# A minibinder against a bacterial globin

Target, a bacterial globin: MVDLTEEQVYARVGEEGFARLVRAFYAQVPGDDILGPMYPPADLDGAEIRLRDFLVGRFGGPPRYVEQRGHPRLRMRHMPFAIDQRARDRWMVLMENALDEARLPHDVTALMREFLDGVATFMINRT

Starting binder: FLALDYEPPPDADITLDLRHAASLGSPRLAEIMYKIWLEFNRNDAERAAIERVYREFMEREAQ

The two are predicted to dock like this:
């Protein structure tokens, strides 16, 4: 049995798999009382592209995020935004809904969930 | 989160993500940040700095 690595995910699900996941996530954001106010409405399409391109590059796809924006520097890039435990937990609620809706293979979903959960926790910058 | 549109100052410390994970005492988060950095690394000097910080933290946690 071949173990799935993070670098193999893109080959398994392609651009469309990542697009389905990220679209499902951002479809929930405008109506969310915690996360919605963090995003200017005019930037929601851009936010979808940036998250998609980050995940694509992270999971073995083309490095569009780095080519356009450089190193992720996640802590620095989110410093102006207040992200507390409530925001982090809500982000994962919406992400779990999106993972369910995207209907990706079970082994892919497990790898992505673990990664996304860790990153969400890492982003907390307010107590 | 990842999608927010802010460009950090040009002199930002490239080890900050990893040192933040280490300050939380979490080998899991440190490994995540290390792998993210390796995927996007473009500079040998920066790579050496990241690997030193990661190794030191993981050795401490293994005690």
């Amino acid at each position: 049995m071949v173990d799935l690595t993070e670098e193999q995910v893109y080959a398994r699900v392609g651009e469309e798999g990542f697009a389905r996941l990220v679209r499902a996530f951002y479809a929930q954001v405008p109506g969310d009382d915690i996360l919605g106010p963090m995003y200017p409405p005019a930037d929601l399409d851009g936010a979808e592209i940036r998250l998609r391109d980050f995940l694509v590059g992270r999971f073995g796809g083309p490095p569009r995020y780095v080519e356009q924006r450089g190193h992720p520097r996640l802590r620095m890039r989110h410093m102006p935004f207040a992200i507390d435990q409530r925001a982090r937990d809500r982000w994962m609620v919406l992400m779990e809904n999106a993972l369910d809706e995207a209907r990706l293979p079970h082994d892919v979903t497990a790898l992505m969930r673990e990664f996304l959960d860790g990153v969400a926790t890492f982003m907390i910058n307010r107590t | 989160f990842l999608a927010l549109d802010y460009e950090p100052p040009p002199d930002a410390d490239i080890t900050l993500d990893l040192r933040h994970a280490a300050s939380l005492g979490s080998p899991r988060l440190a490994e995540i940040m290390y792998k993210i950095w390796l995927e996007f690394n473009r500079n040998d000097a920066e790579r050496a700095a990241i690997e030193r910080v990661y190794r030191e933290f993981m050795e401490r946690e293994a005690q």

All structures and effects on binding described here were computed, not measured.

## Around the target's His71 and charged residues

The first design made the substitution Trp37Gln in the binder's second helix, where tryptophan had packed against and hydrogen-bonded to target His71. Predicted affinity rose, and this design became the template, the basis for further substitutions. Gln37 still touched His71 without the hydrogen bond, while binder Ala12 reached target Arg73 and binder Ile14 reached His71. The smaller side chain may have let their loop settle closer.

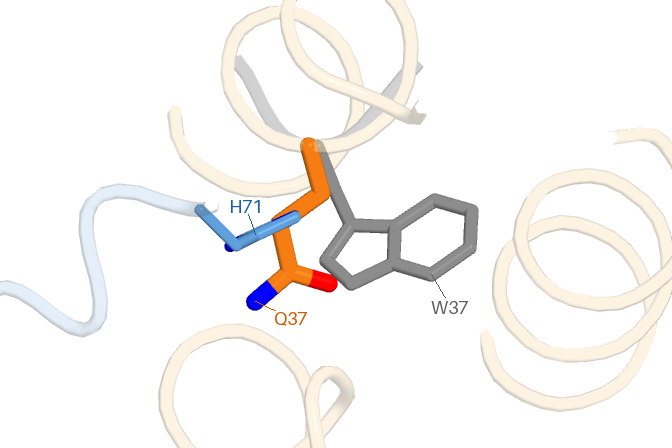
Trp37Gln beside target His71, with the old side chain gray, the new one orange and target residues blue. Throughout, dashed lines are the polar contacts of just the one model drawn; some don't hold up in repeat predictions, and the text doesn't count them.

Arg28Met, also in the second helix, replaced an arginine that formed salt bridges with target Glu114 and Asp117. The result was a poorer predicted binder. Its pose could not be modelled reliably, so lost charge pairing is only a plausible explanation.

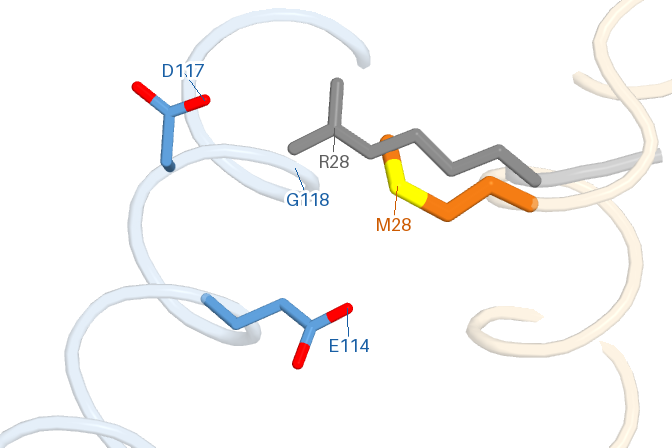
Arg28Met with target Glu114, Asp117 and Gly118.

In the first helix, Leu16Asp changed a residue that only grazed target Met76. Predicted affinity rose sharply, and the substitution was carried forward. Asp16 lay against Met76 and formed a salt bridge with target Arg75, although binder His20 lost its hydrogen bond to that arginine. A carboxylate probably suited this arginine-rich surface much better than an underused hydrophobic group.

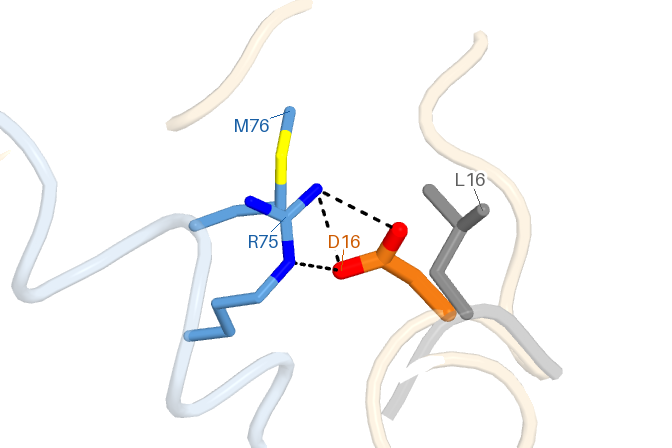
Leu16Asp with target Arg75 and Met76.

Glu7Asp shortened an acid in the binder's N-terminal loop that paired with target Arg69, Arg73 and Arg77. Predicted affinity held about level, and the template was retained. Asp7 kept the bridges to Arg69 and Arg77, suggesting that the link to Arg73 was dispensable.

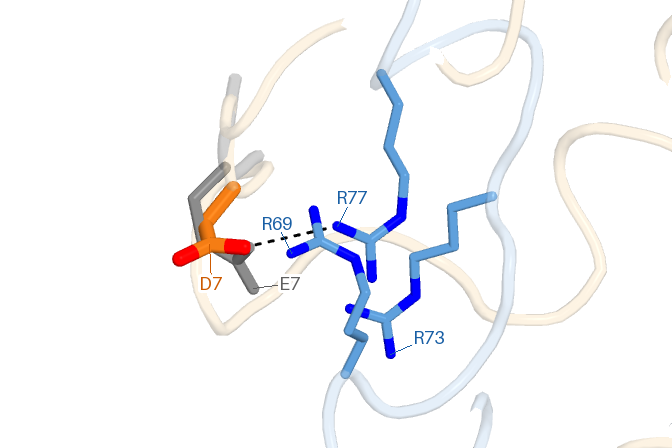
Glu7Asp among target Arg69, Arg73 and Arg77.

In the third helix, Glu46Tyr replaced a glutamate that touched target His71 and hydrogen-bonded to it. This was a far poorer predicted binder. Tyr46 kept the packing, but the hydrogen bond to His71 now came from binder Asn41, and binder Tyr6 lost its backbone hydrogen bond to target Arg77. The bulky, neutral ring may have both removed a useful polar contact and shifted the binder.

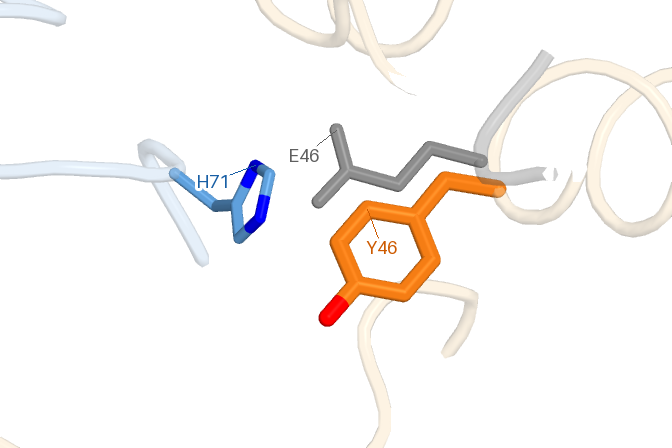
Glu46Tyr beside target His71.

## The Phe54 pocket and the acidic edge

Phe40Glu altered the end of the second helix, where the ring nestled among target Phe54, Gly57, Arg58, Tyr65, Val66 and Pro72. Predicted affinity fell steeply. Of those partners Glu40 kept only Val66, adding packing and a hydrogen bond with target His71. A charged group was probably a poor exchange for a ring filling a largely nonpolar pocket.

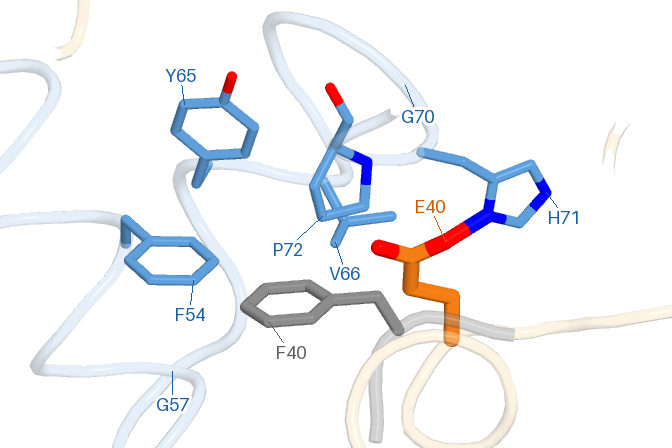
Phe40Glu with target Phe54, Tyr65, Val66, His71 and Pro72.

Arg28Tyr put an aromatic ring in place of the arginine bridging target Glu114 and Asp117. The design was a much poorer predicted binder than the template. Tyr28 hydrogen-bonded to the Glu114 backbone and touched target Gly118, but the salt bridges were gone. Together with the methionine result, this pointed to a need for positive charge here.

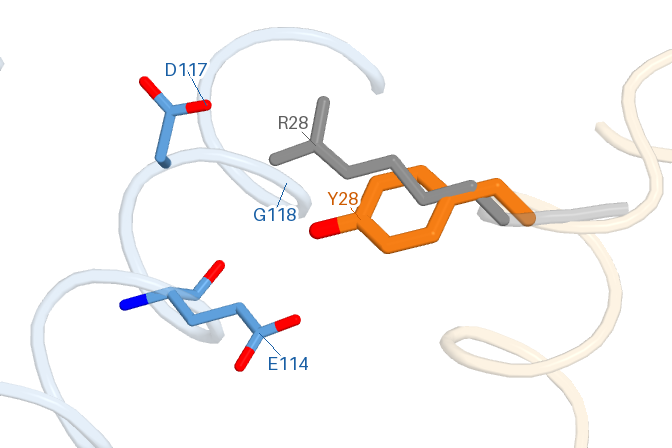
Arg28Tyr with target Glu114, Asp117 and Gly118.

## Binder loops facing target Arg50 and His71

Ala3Val enlarged an N-terminal loop residue that contacted target Tyr26, Tyr39 and Ala47 and made a backbone hydrogen bond to target Arg50. Predicted affinity was essentially unchanged, so alanine stayed. Val3 only brushed target Arg50 and His78, and the contacts did not explain why this loss was tolerated.

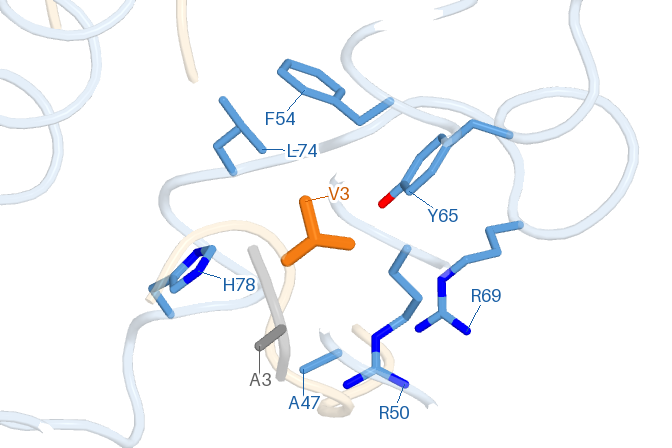
Ala3Val with nearby target residues, including Ala47, Arg50 and His78.

Asn41Ala trimmed a residue in the loop after the second helix that had scarcely met target His71. It gave a better predicted binder, which became the template. Ala41 made equally little contact. Elsewhere, binder Asp5 gained packing against target Arg50, while the first three binder residues each lost some contact. These changes offered no clear reason for the gain, which may have come from the loop's own conformation.

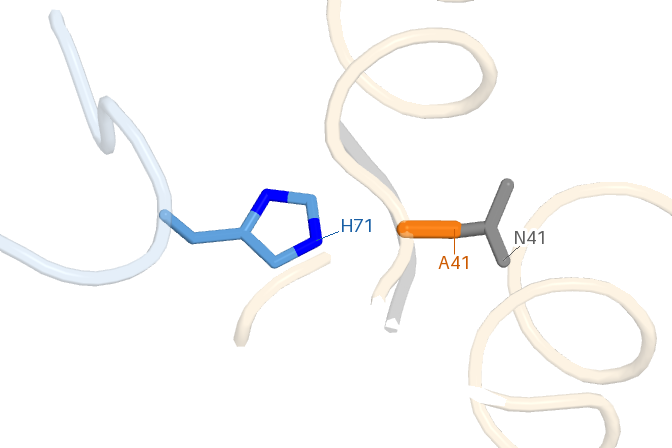
Asn41Ala near target His71.

Asp5Asn neutralized a loop residue that rested on target Arg50 and paired with Arg69, but also sat near the like charge of target Asp43. Predicted affinity hardly moved, and the template stood. Asn5 kept only the Arg50 contact, so the lost attraction and the relieved repulsion may have cancelled.

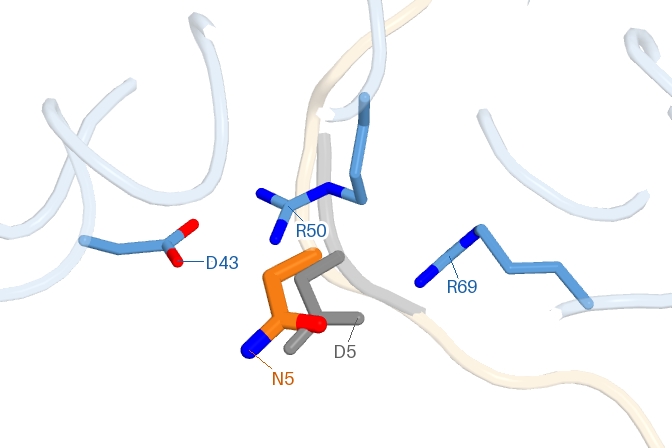
Asp5Asn with target Asp43, Arg50 and Arg69.

## Target Phe122 and the stretch from Val66 to Met76

Met33Trp replaced a second-helix methionine lying against target Phe122. A large fall in predicted affinity followed. Trp33 touched target Leu74 as well as Phe122, but binder Leu29 lost its contact with Phe122, and binder Arg28 its salt bridge to target Asp117. The large indole probably displaced its neighbours on the helix.

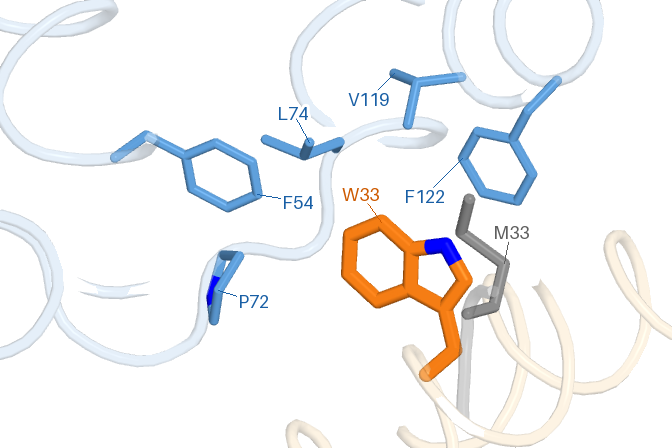
Met33Trp with target Phe54, Pro72, Leu74, Val119 and Phe122.

In the loop before the first helix, Ala12Tyr changed a residue touching target Arg73 and Met76. The design was a comparable predicted binder and was not adopted. Tyr12 contacted only Arg73, so the added bulk apparently found no new surface to cover.

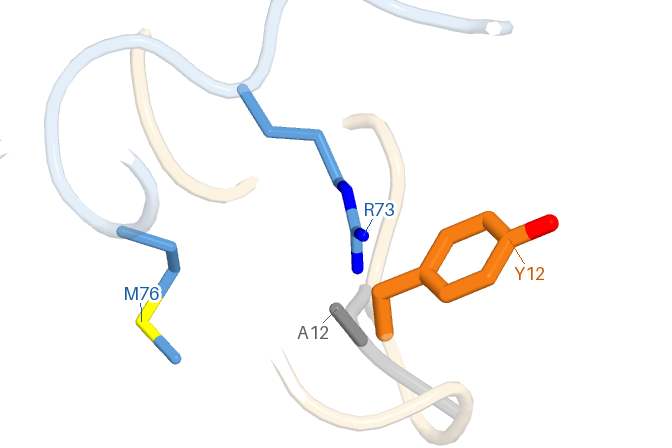
Ala12Tyr with target Arg73 and Met76.

Phe40Ile exchanged the ring, which in this template contacted target Phe54, Gly57, Arg58, Val66 and Pro72, for a branched aliphatic side chain. Predicted affinity dropped sharply. Ile40 touched target Val66, His71 and Pro72 but no longer reached Phe54, Gly57 or Arg58. Hydrophobicity alone seemed insufficient without the reach and shape to fill the pocket.

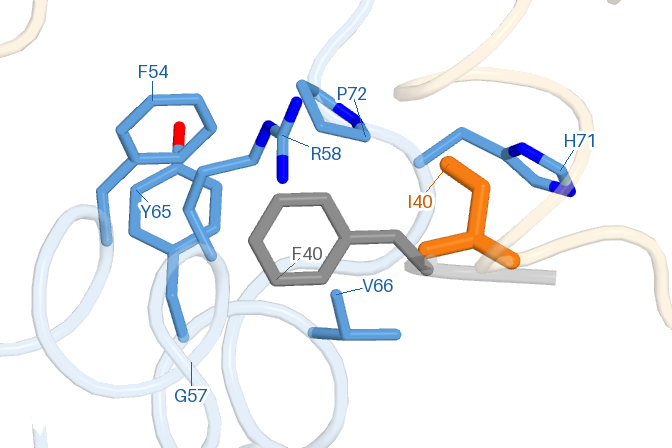
Phe40Ile with target Phe54, Gly57, Arg58, Val66, His71 and Pro72.

Ile14Tyr altered a loop residue resting against target His71. There was no clear change in predicted affinity, and isoleucine was retained. Tyr14 met the same histidine, suggesting that either side chain could supply this contact.

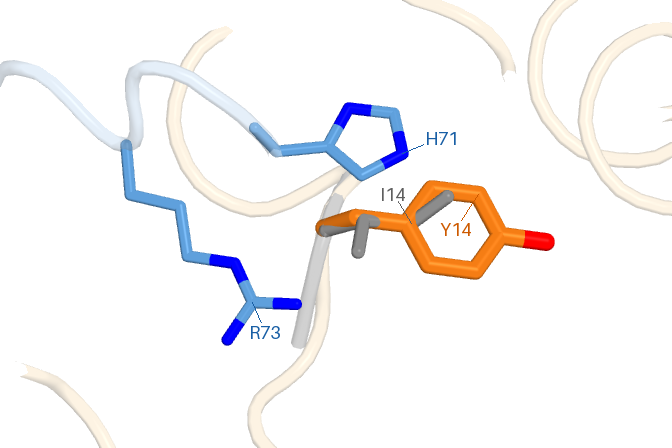
Ile14Tyr near target His71 and Arg73.

Ala12Glu introduced an acid where the loop alanine touched target Arg73 and Met76. Predicted affinity stayed about the same, as did the template. Glu12 lay against Arg73 without forming a salt bridge. Simply placing an acid near an arginine was apparently not enough to help.

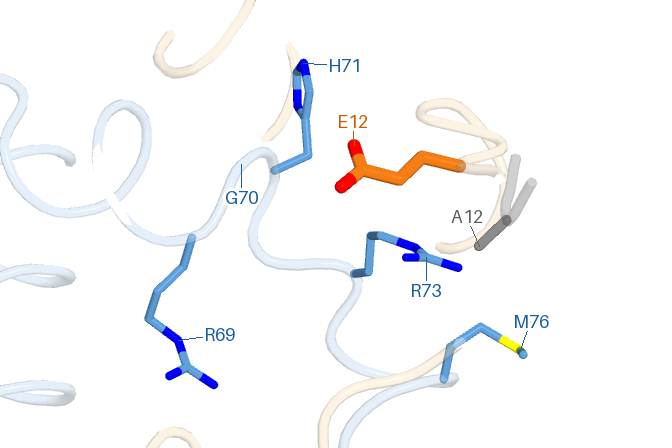
Ala12Glu with target Arg69, His71, Arg73 and Met76.

Arg42His, in the loop after the second helix, replaced a residue leaning on target Val66. This predicted binder was on a par with the template and was not taken forward. His42 kept Val66 and added target His71, a contact that seemed to contribute little.

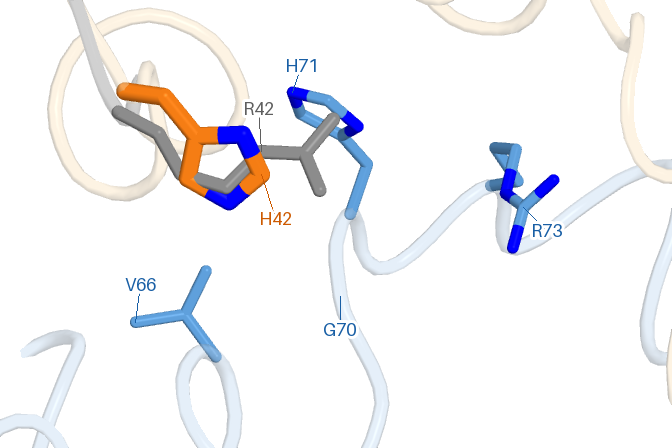
Arg42His with target Val66, Gly70, His71 and Arg73.

Phe40Met substituted a flexible hydrophobic chain for the ring held among target Phe54, Gly57, Arg58, Val66 and Pro72. Predicted affinity fell, though less than with glutamate or isoleucine. Met40 retained Phe54, Val66 and Pro72 but lost Gly57 and Arg58. It was the only replacement that still reached Phe54, which may explain the smaller penalty.

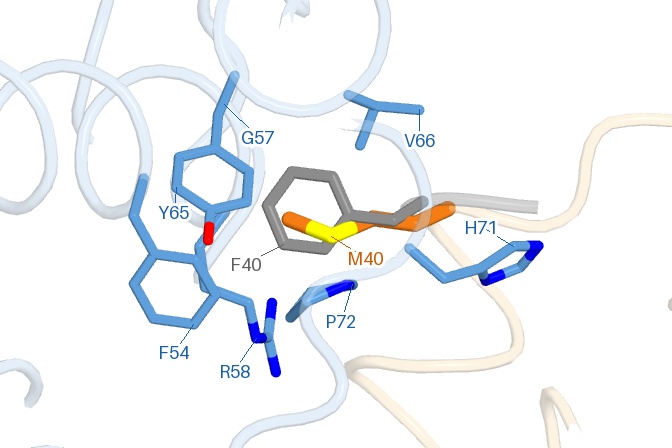
Phe40Met with target Phe54, Gly57, Arg58, Val66 and Pro72.

## The interface as a whole

The best design carried Trp37Gln, Leu16Asp and Asn41Ala. It was a far better predicted binder than the start, and its interface was modelled with confidence.

Its sequence: FLALDYEPPPDADITDDLRHAASLGSPRLAEIMYKIQLEFARNDAERAAIERVYREFMEREAQ

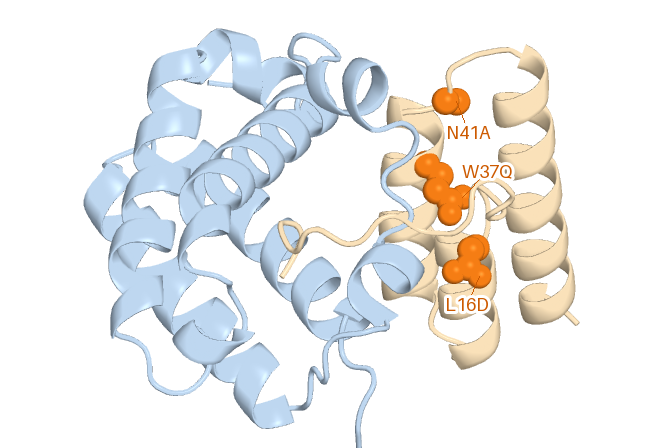
The whole complex, with the target pale blue, the binder pale orange and the side chains of binder Asp16, Gln37 and Ala41 as orange spheres.

The predictions favored a binder that filled the target's nonpolar surfaces and paired with the charges beside them. Binder position 40 did best with phenylalanine in the pocket by target Phe54, and position 33 with methionine against target Phe122. The preferred polar groups were an acid at 16 for target Arg75, arginine at 28 for target Glu114 and Asp117, and glutamate at 46 for target His71. The smaller glutamine at 37 and alanine at 41 were also favored.

Binder Phe1, Leu2, Leu4, Leu29, Ile32 and Ile36 supplied further hydrophobic packing, and Asp17 hydrogen-bonded to the target backbone, but none of these was varied. Positions 3, 5, 7, 12, 14 and 42 tolerated the substitutions tried without benefiting from them. The changes to avoid, by these predictions, were removing the ring at 40, neutralizing 28, and placing a bulky aromatic at 33 or 46.